Design review: a minibinder for an HTH hxlR-type domain-containing protein

The target is an HTH hxlR-type domain-containing protein from Candidatus Pelagibacteraceae.

Target sequence: MEKFNQKKSCPYSNAMELIGGKWKILIIGRIYENKKIRFNELKKTVTNISSQVLVRKLDEMRKDGLVVKIINRSQNVEYELSEFGKSAIPIIAALKKWSLGRKKEISKIVNI

Starting binder sequence: SDEEEKEENRKFAKLLAYMLKLMPEDLEDLFEKYKEAKEDGDKKKAKKLKKEIDDLIDLMKAVFALYKSAAAQ

The predicted pose of the binder on its target:
């Protein structure tokens, strides 16, 4: 028997386990594309997200260690991915690539 | 509202589950192409296909983790 149980018992933290929804995937992708981004700019890039939902998702991702909130000397707030948050990027990119050749019902992932 | 967000998460989880249903078929196709490349002695194609197989397996694991997280919402 293969060592299936050893794979399951691995203590690695996986950013994908914390993302639980399309909003966080979209937000992570948009922050990555811009390296650092202000709240209002981020909201413009995530189609149809409300300010209230964006604030909540950013706070959840910050508490989970995916996103870093930056406040500079002029009190401007920007967001960037932590190294842990960046670990999701190759997987999100692979997911997008895989879904591009698929049926329209999968297109929700591609609409990132 | 909370109800709208829960419905969107449910839809997202269903999409992920559907993807997990399809990915084993793609994996089988890659294994068949890999087997053919090995039999043809095409080492460059076989190496590329092995990488594609490994990448798809990693993606399946990641999508399963995402599905569990989405279903817990």
């Amino acid at each position: 028997m293969e060592k299936f149980n050893q794979k399951k018992s691995c203590p690695y933290s996986n950013a994908m386990e914390l993302i639980g929804g399309k909003w966080k995937i979209l937000i992570i992708g948009r922050i990555y594309e811009n390296k650092k981004i202000r709240f209002n700019e981020l909201k413009k890039t995530v189609t149809n997200i409300s300010s209230q939902v964006l604030v909540r998702k950013l706070d959840e991702m910050r508490k989970d260690g995916l996103v870093v909130k930056i406040i500079n000397r002029s009190q401007n707030v920007e967001y960037e991915l932590s190294e842990f948050g960046k670990s999701a990027i190759p997987i999100i990119a692979a997911l997008k690539k895989w879904s591009l050749g698929r049926k329209k019902e999968i297109s929700k992932i591609v609409n990132i | 509202s909370d109800e709208e967000e829960k419905e969107e998460n449910r839809k997202f989880a269903k999409l992920l589950a559907y993807m997990l249903k399809l990915m084993p078929e793609d994996l089988e196709d890659l294994f068949e192409k890999y087997k053919e490349a090995k039999e043809d002695g095409d080492k460059k194609k076989a190496k590329k296909l092995k990488k594609e197989i490994d990448d798809l397996i990693d993606l399946m694991k990641a999508v399963f983790a995402l599905y569990k997280s989405a279903a817990a919402q």

Every structure here, and every verdict on whether binding rises, falls or holds, comes from computation rather than measurement.

Variant 1. Against the target, P24A makes for a better predicted binder. This position in the binder's first helix has no lasting contact with the target as either residue, so the interface does not explain the gain. Alanine suits a helix better than proline and may steady the fold. P24A enters the working design.

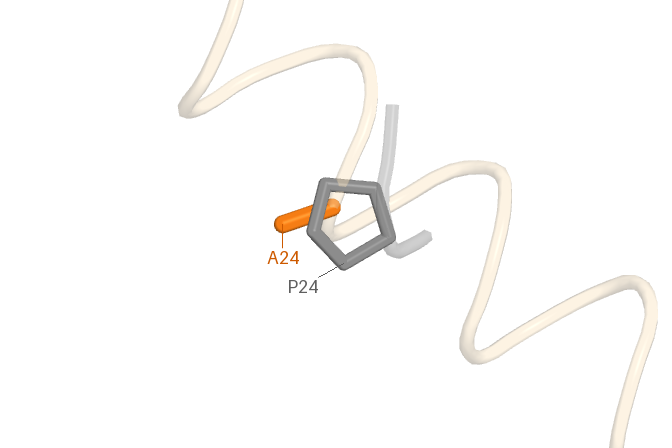
P24A, with no target residue near enough to draw; close-ups show the old side chain in gray, the new one in orange and target residues in blue. Here and below, any dashes link polar atoms that lie close in one sampled model; the text counts only contacts that most of the models share.

Variant 2. Relative to the working design, S69A is predicted to bind about the same. In the binder's second helix, S69 rests against target E17 and hydrogen-bonds to the backbone of E17 and G20. Alanine only grazes target E17, I19 and G20, which suggests that the hydroxyl's bonds add little. Serine stays.

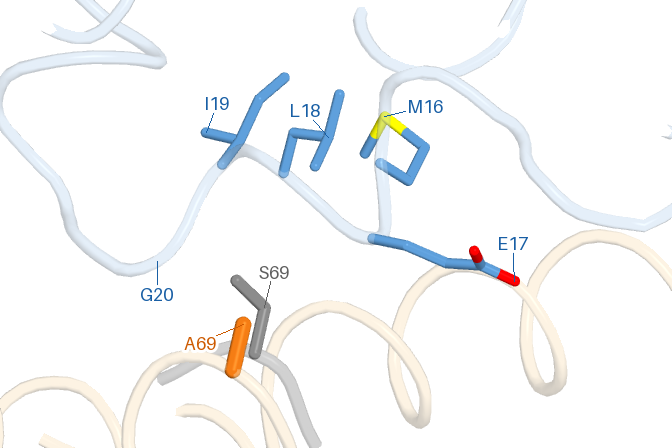
S69A beside target M16, E17, L18, I19 and G20.

Variant 3. In the L66M variant, predicted recognition of the target is greatly improved over the working design. Both side chains reach from the second helix to target M16, I19 and I25. Binder A70 now meets target G20, while binder A62 leaves target I91. The longer, more flexible methionine may fit this hydrophobic patch better than branched leucine. L66M is carried forward.

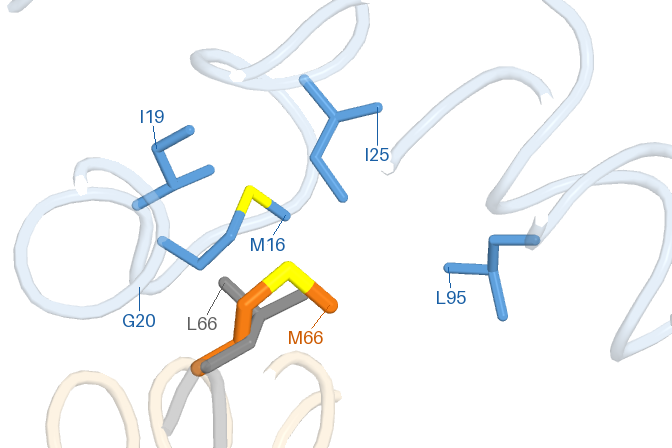
L66M among target M16, I19, G20, I25 and L95.

Variant 4. When K50M is introduced into the working design, predicted binding is essentially unchanged. Neither lysine nor methionine at this second-helix position stays in touch with the target, so the added hydrophobic surface has no evident partner. The mutation is not kept.

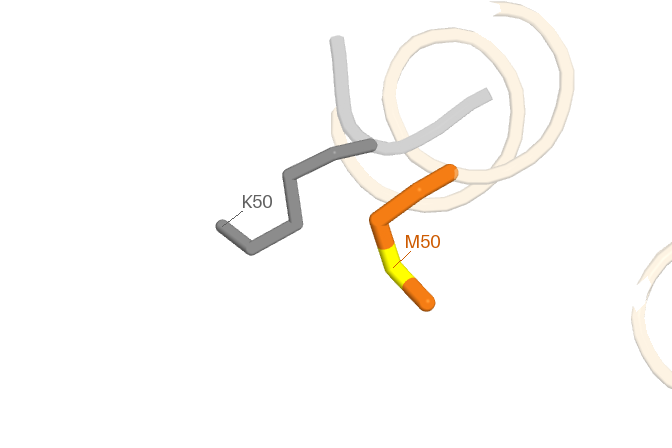
K50M, with no target residue within drawing range.

Variant 5. Against the target, L15Y + L22Y + A65Y makes for a much worse predicted binder. On the first helix, Y15 keeps leucine's contact with target I109, and Y22 keeps target W98 while adding I106. On the second, Y65 retains target E17 but loses M16, and binder S69 loses its bond to the target G20 backbone. The bulky rings may crowd the interface, though no single mutation can be blamed. All are discarded.

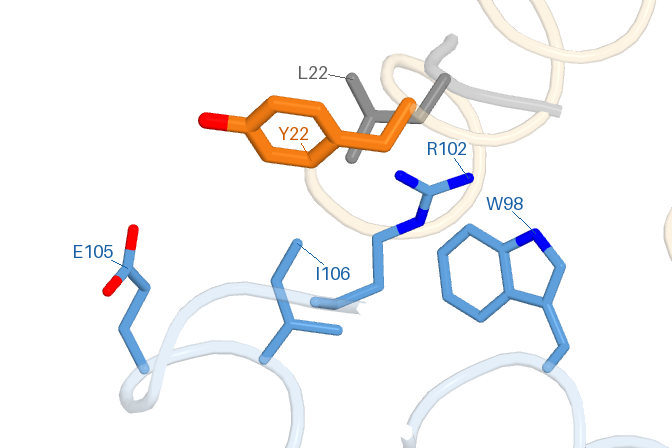
L22Y with target W98, R102, E105 and I106.

Variant 6. Relative to the working design, M19R is predicted to bind far worse. M19 extends from the first helix into a hydrophobic cluster formed by target L95, W98 and I106. With arginine, the binder cannot be placed reliably on the target. The likely cost is burying a charge among nonpolar side chains, close to the target's positive R102. Methionine remains.

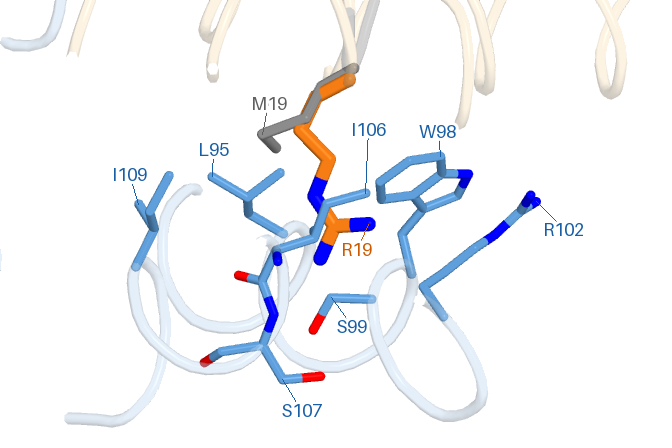
M19R overlaid on the working design's pose, with target L95, W98, S99, R102, I106, S107 and I109.

Variant 7. In the L15F variant, predicted recognition is poorer than in the working design. Binder L15 lies against target I109, and phenylalanine extends that contact to I106 and V110. However, binder F12, a turn away, loses target I25. The larger ring may gain its contacts by disturbing its neighbour's fit. Leucine is retained.

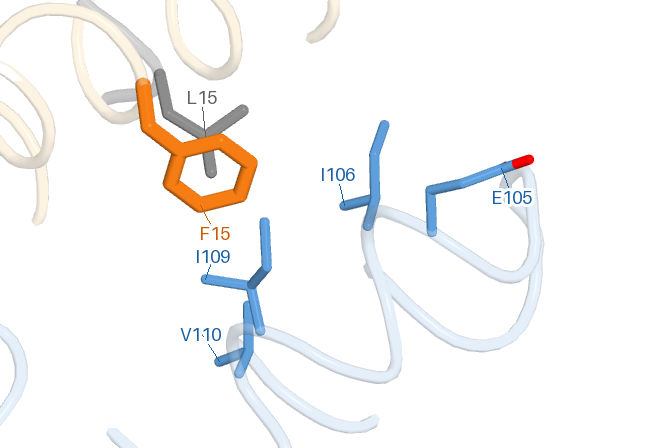
L15F near target E105, I106, I109 and V110.

Variant 8. When S69A is introduced into the working design, which now carries M66, predicted binding is again essentially unchanged. The hydrogen bonds to the backbone of target E17 and G20 give way to glancing contact with E17, I19 and G20. They appear dispensable with either residue at binder position 66. The mutation is left out.

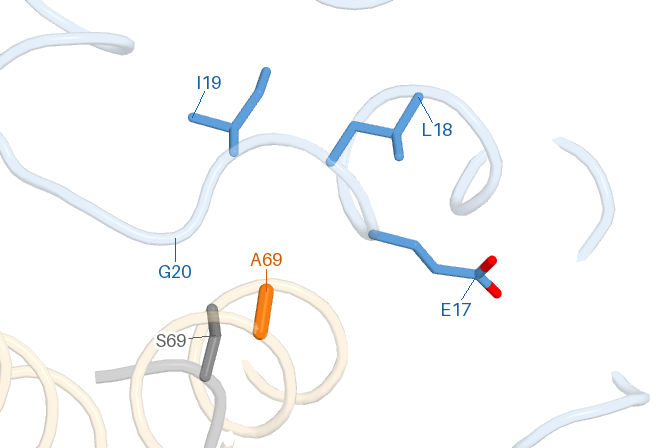
S69A alongside target E17, L18, I19 and G20.

Variant 9. Against the target, D26N makes for a far worse predicted binder. D26, on the first helix, hydrogen-bonds to target W98 and forms a salt bridge with R102. The asparagine variant has no dependable binding geometry. Because asparagine is about the same size and can still hydrogen-bond, the lost negative charge is the probable cause. Aspartate stays.

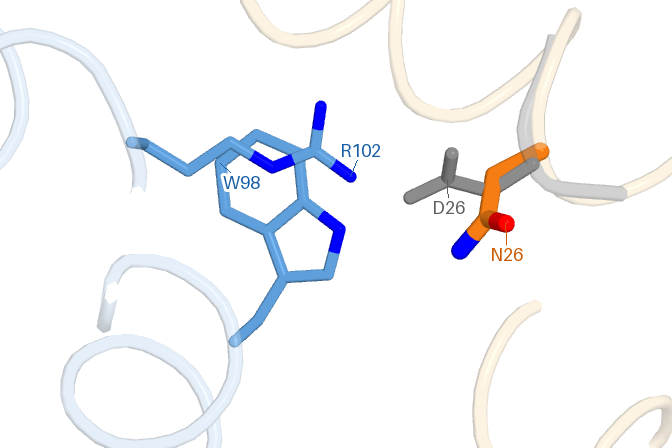
D26N overlaid on the working design's pose, with target W98 and R102.

Variant 10. Relative to the working design, E8R is predicted to bind worse. Early in the first helix, E8 forms a salt bridge with target K22 in the starting design but only brushes it in the working design. Arginine gains contact with target W23 while bringing a positive charge close to K22. That repulsion plausibly outweighs the new contact, and E8 is kept.

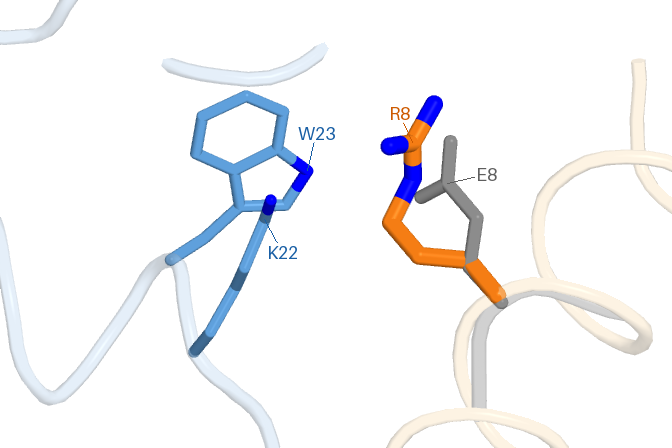
E8R next to target K22 and W23.

Variant 11. In the D26S variant, predicted recognition is far poorer than in the working design. Serine is shorter than aspartate and cannot form its salt bridge with target R102, and the binder's placement again becomes uncertain. Together with D26N, this suggests that a neutral polar group cannot replace the carboxylate beside target W98 and R102. D26 remains.

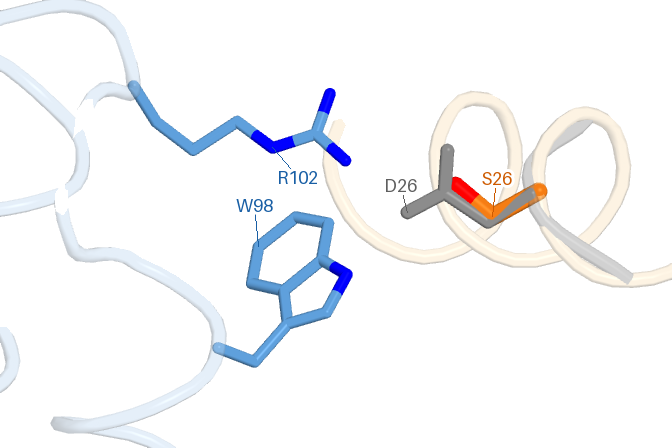
D26S superimposed on the working design's pose, with target W98 and R102.

Variant 12. When E8K + Y18W + L56I is introduced into the working design, predicted binding is greatly weakened. Beforehand, binder Y18 on the first helix leans on target I106, while E8 and second-helix L56 lightly touch target K22 and W98, respectively. The variant yields no trustworthy complex to compare. Lysine may repel target K22, as proposed for E8R, but the mutations' effects cannot be separated. None is kept.

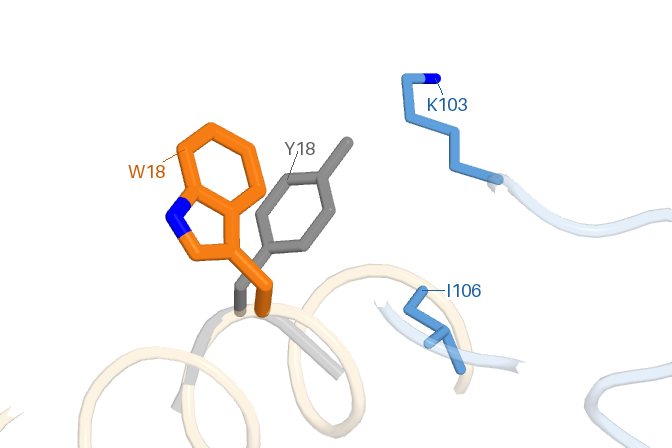
Y18W overlaid on the working design's pose, with target K103 and I106.

Variant 13. Against the target, M23I + L59M + A70S makes for a much worse predicted binder. In the working design, first-helix M23 and second-helix L59 both press against target W98, with L59 also covering A94 and L95, while binder A70 meets target G20. The variant cannot be positioned with confidence. Reshaping two side chains around the same tryptophan may spoil the fit, although A70S could also contribute. The set is dropped.

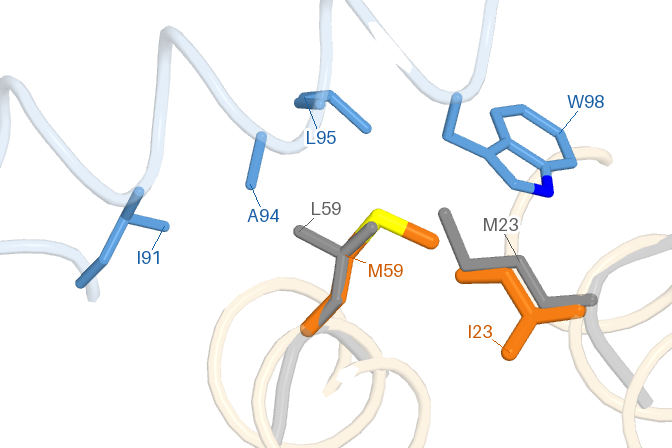
L59M and M23I superimposed on the working design's pose, with target I91, A94, L95 and W98.

Variant 14. Relative to the working design, Y18D + M66A + A70I is predicted to bind far worse. D18 gives up tyrosine's contact with target I106, A66 loses target I19 and I25 and only skims M16, and I70 grazes target G21 where alanine sat against G20. Binder F12 and S69 also lose contacts with target G20, and A65 with M16, although binder L22 gains target I106 and A62 gains I91. Emptying the patch filled by M66 is a plausible cause, but it is not tested alone. The working design stands.

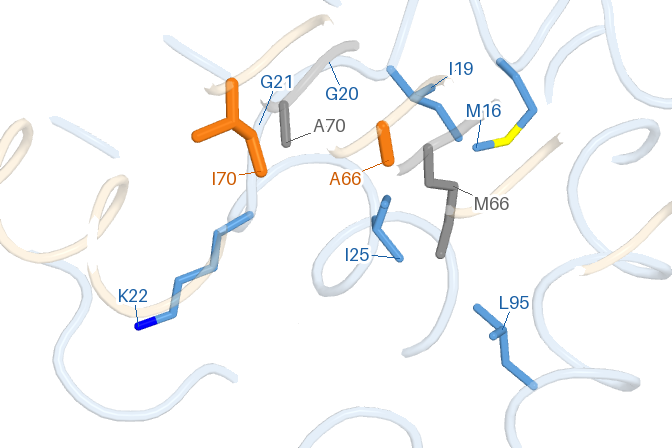
M66A and A70I with target M16, I19, G20, G21, K22, I25 and L95.

Variant 15. In the E5D variant, predicted recognition is about equal to that of the working design. Near the start of the first helix, either acid forms salt bridges with target R56 and K57. The shorter aspartate also avoids glutamate's proximity to negative target E60, with no clear benefit. Length seems to matter little here, and E5 stays.

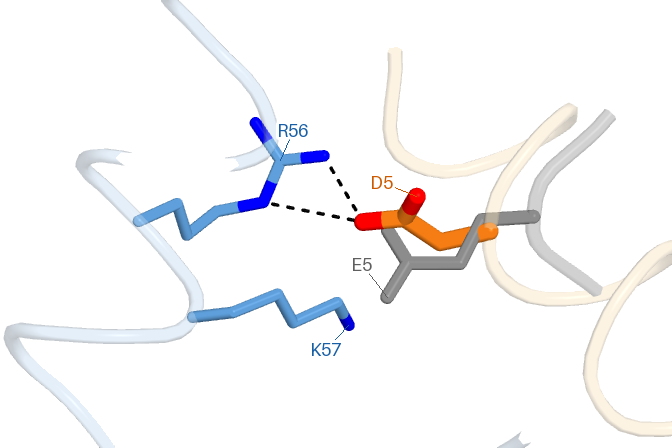
E5D facing target R56 and K57.

Variant 16. When A62V is introduced into the working design, predicted binding is sharply weakened. Binder A62, on the second helix, sits against target M16. Valine keeps that contact and adds target I91, but binder M19 loses target L95. The branched side chain may act as a wedge, holding the binder away from the hydrophobic cluster. Alanine is retained.

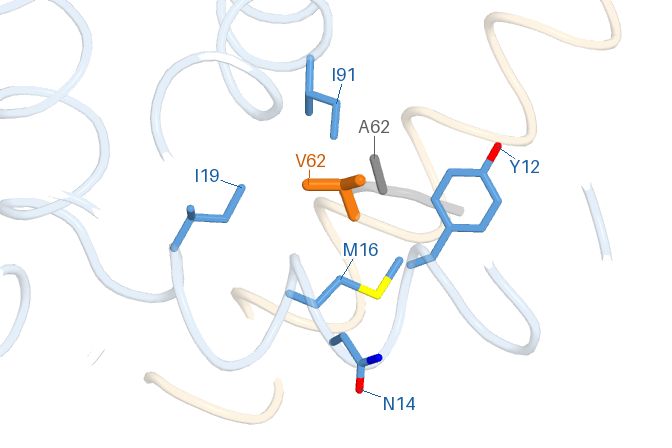
A62V with target Y12, N14, M16, I19 and I91.

Variant 17. Against the target, A62I likewise makes for a far worse predicted binder. Isoleucine touches target M16 and I91, and binder M19 again parts from target L95. In addition, binder A65 loses target M16 and binder M66 loses target I25. This wider disruption supports the inference that position 62 has little spare room. A62 remains.

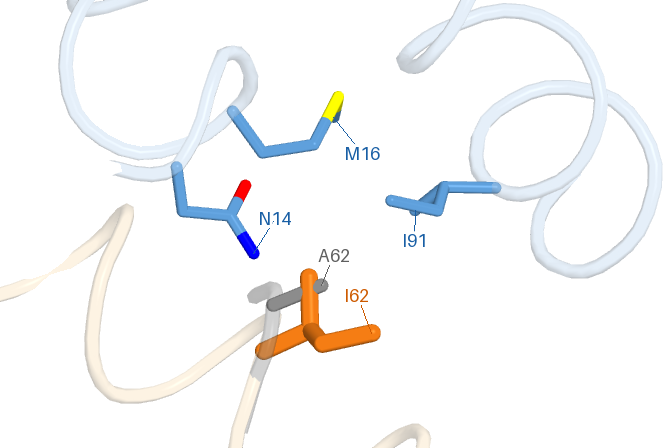
A62I beside target N14, M16 and I91.

Variant 18. Relative to the working design, Y18F + E32K + S69R is predicted to bind better. R69 trades serine's backbone hydrogen bonds for contact along target L18, I19 and G20 and a salt bridge with D64, despite approaching positive K24. F18 shifts from target I106 to E105 and I109, and binder E8 gains a hydrogen bond to target W23. First-helix position 32 stays clear of the target as either residue. The new salt bridge may help, but no mutation can be credited individually. All three are carried forward.

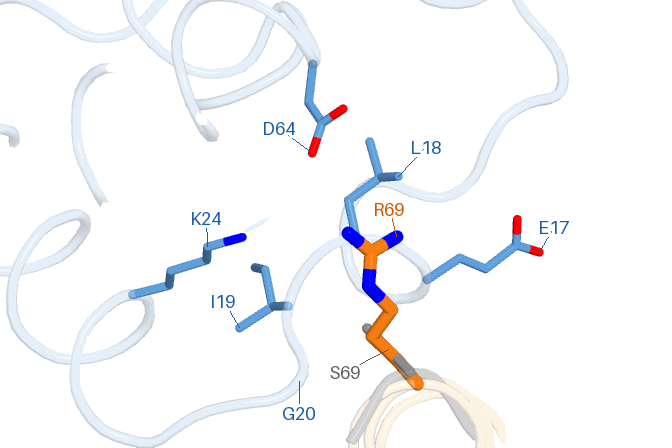
S69R with target E17, L18, I19, G20, K24 and D64.

Variant 19. In the M23N variant, predicted recognition is far poorer than in the working design. Binder M23 lies against the ring of target W98, and with asparagine no reliable arrangement of the complex emerges. A short, polar amide is probably a poor substitute for methionine's flexible, nonpolar chain on this aromatic surface. M23 is kept.

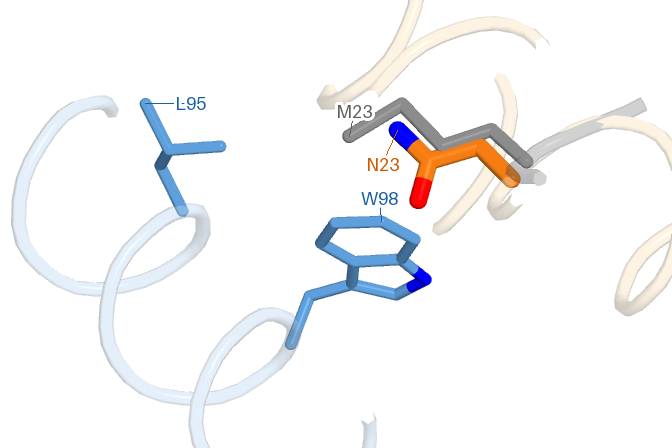
M23N overlaid on the working design's pose, with target L95 and W98.

The best design overall is variant 18, which differs from the start by Y18F + P24A + E32K + L66M + S69R. It is predicted to bind far better than the starting binder, and its interface is modelled with confidence.

Final binder sequence: SDEEEKEENRKFAKLLAFMLKLMAEDLEDLFKKYKEAKEDGDKKKAKKLKKEIDDLIDLMKAVFAMYKRAAAQ

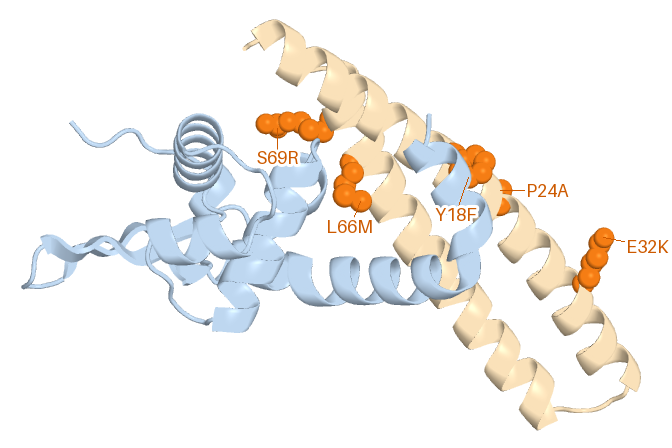
The final complex, with the target in pale blue, the binder in pale orange and the side chains that differ from the start as orange spheres.

The predictions favor a binder that covers two hydrophobic areas of this target. Around target L95 and W98, they favor methionine at binder positions 19 and 23, accompanied by L22 and L59, and an aspartate at 26 that engages both W98 and R102. At target M16, I19 and I25, they favor methionine over leucine at binder 66, with a small alanine at 62. Binder F12 also reaches target I25, though no variant tests it, and leucine is predicted to do better than phenylalanine at binder 15, opposite target I109.

At the edges, either acid serves at binder 5, facing target R56 and K57, and glutamate is preferred to arginine at 8, near target K22. Binder 69 tolerates alanine, and an arginine there can reach target D64, though its predicted benefit is shared with F18 and K32. Away from the interface, alanine is favored over proline at binder 24.

The predictions argue against a charge at binder 19, a short polar residue at 23, a neutral one at 26 and branched bulk at 62. They also caution against enlarging a side chain just to add contacts, since at binder 15 and 62 the additions come with losses elsewhere and weaker predicted binding.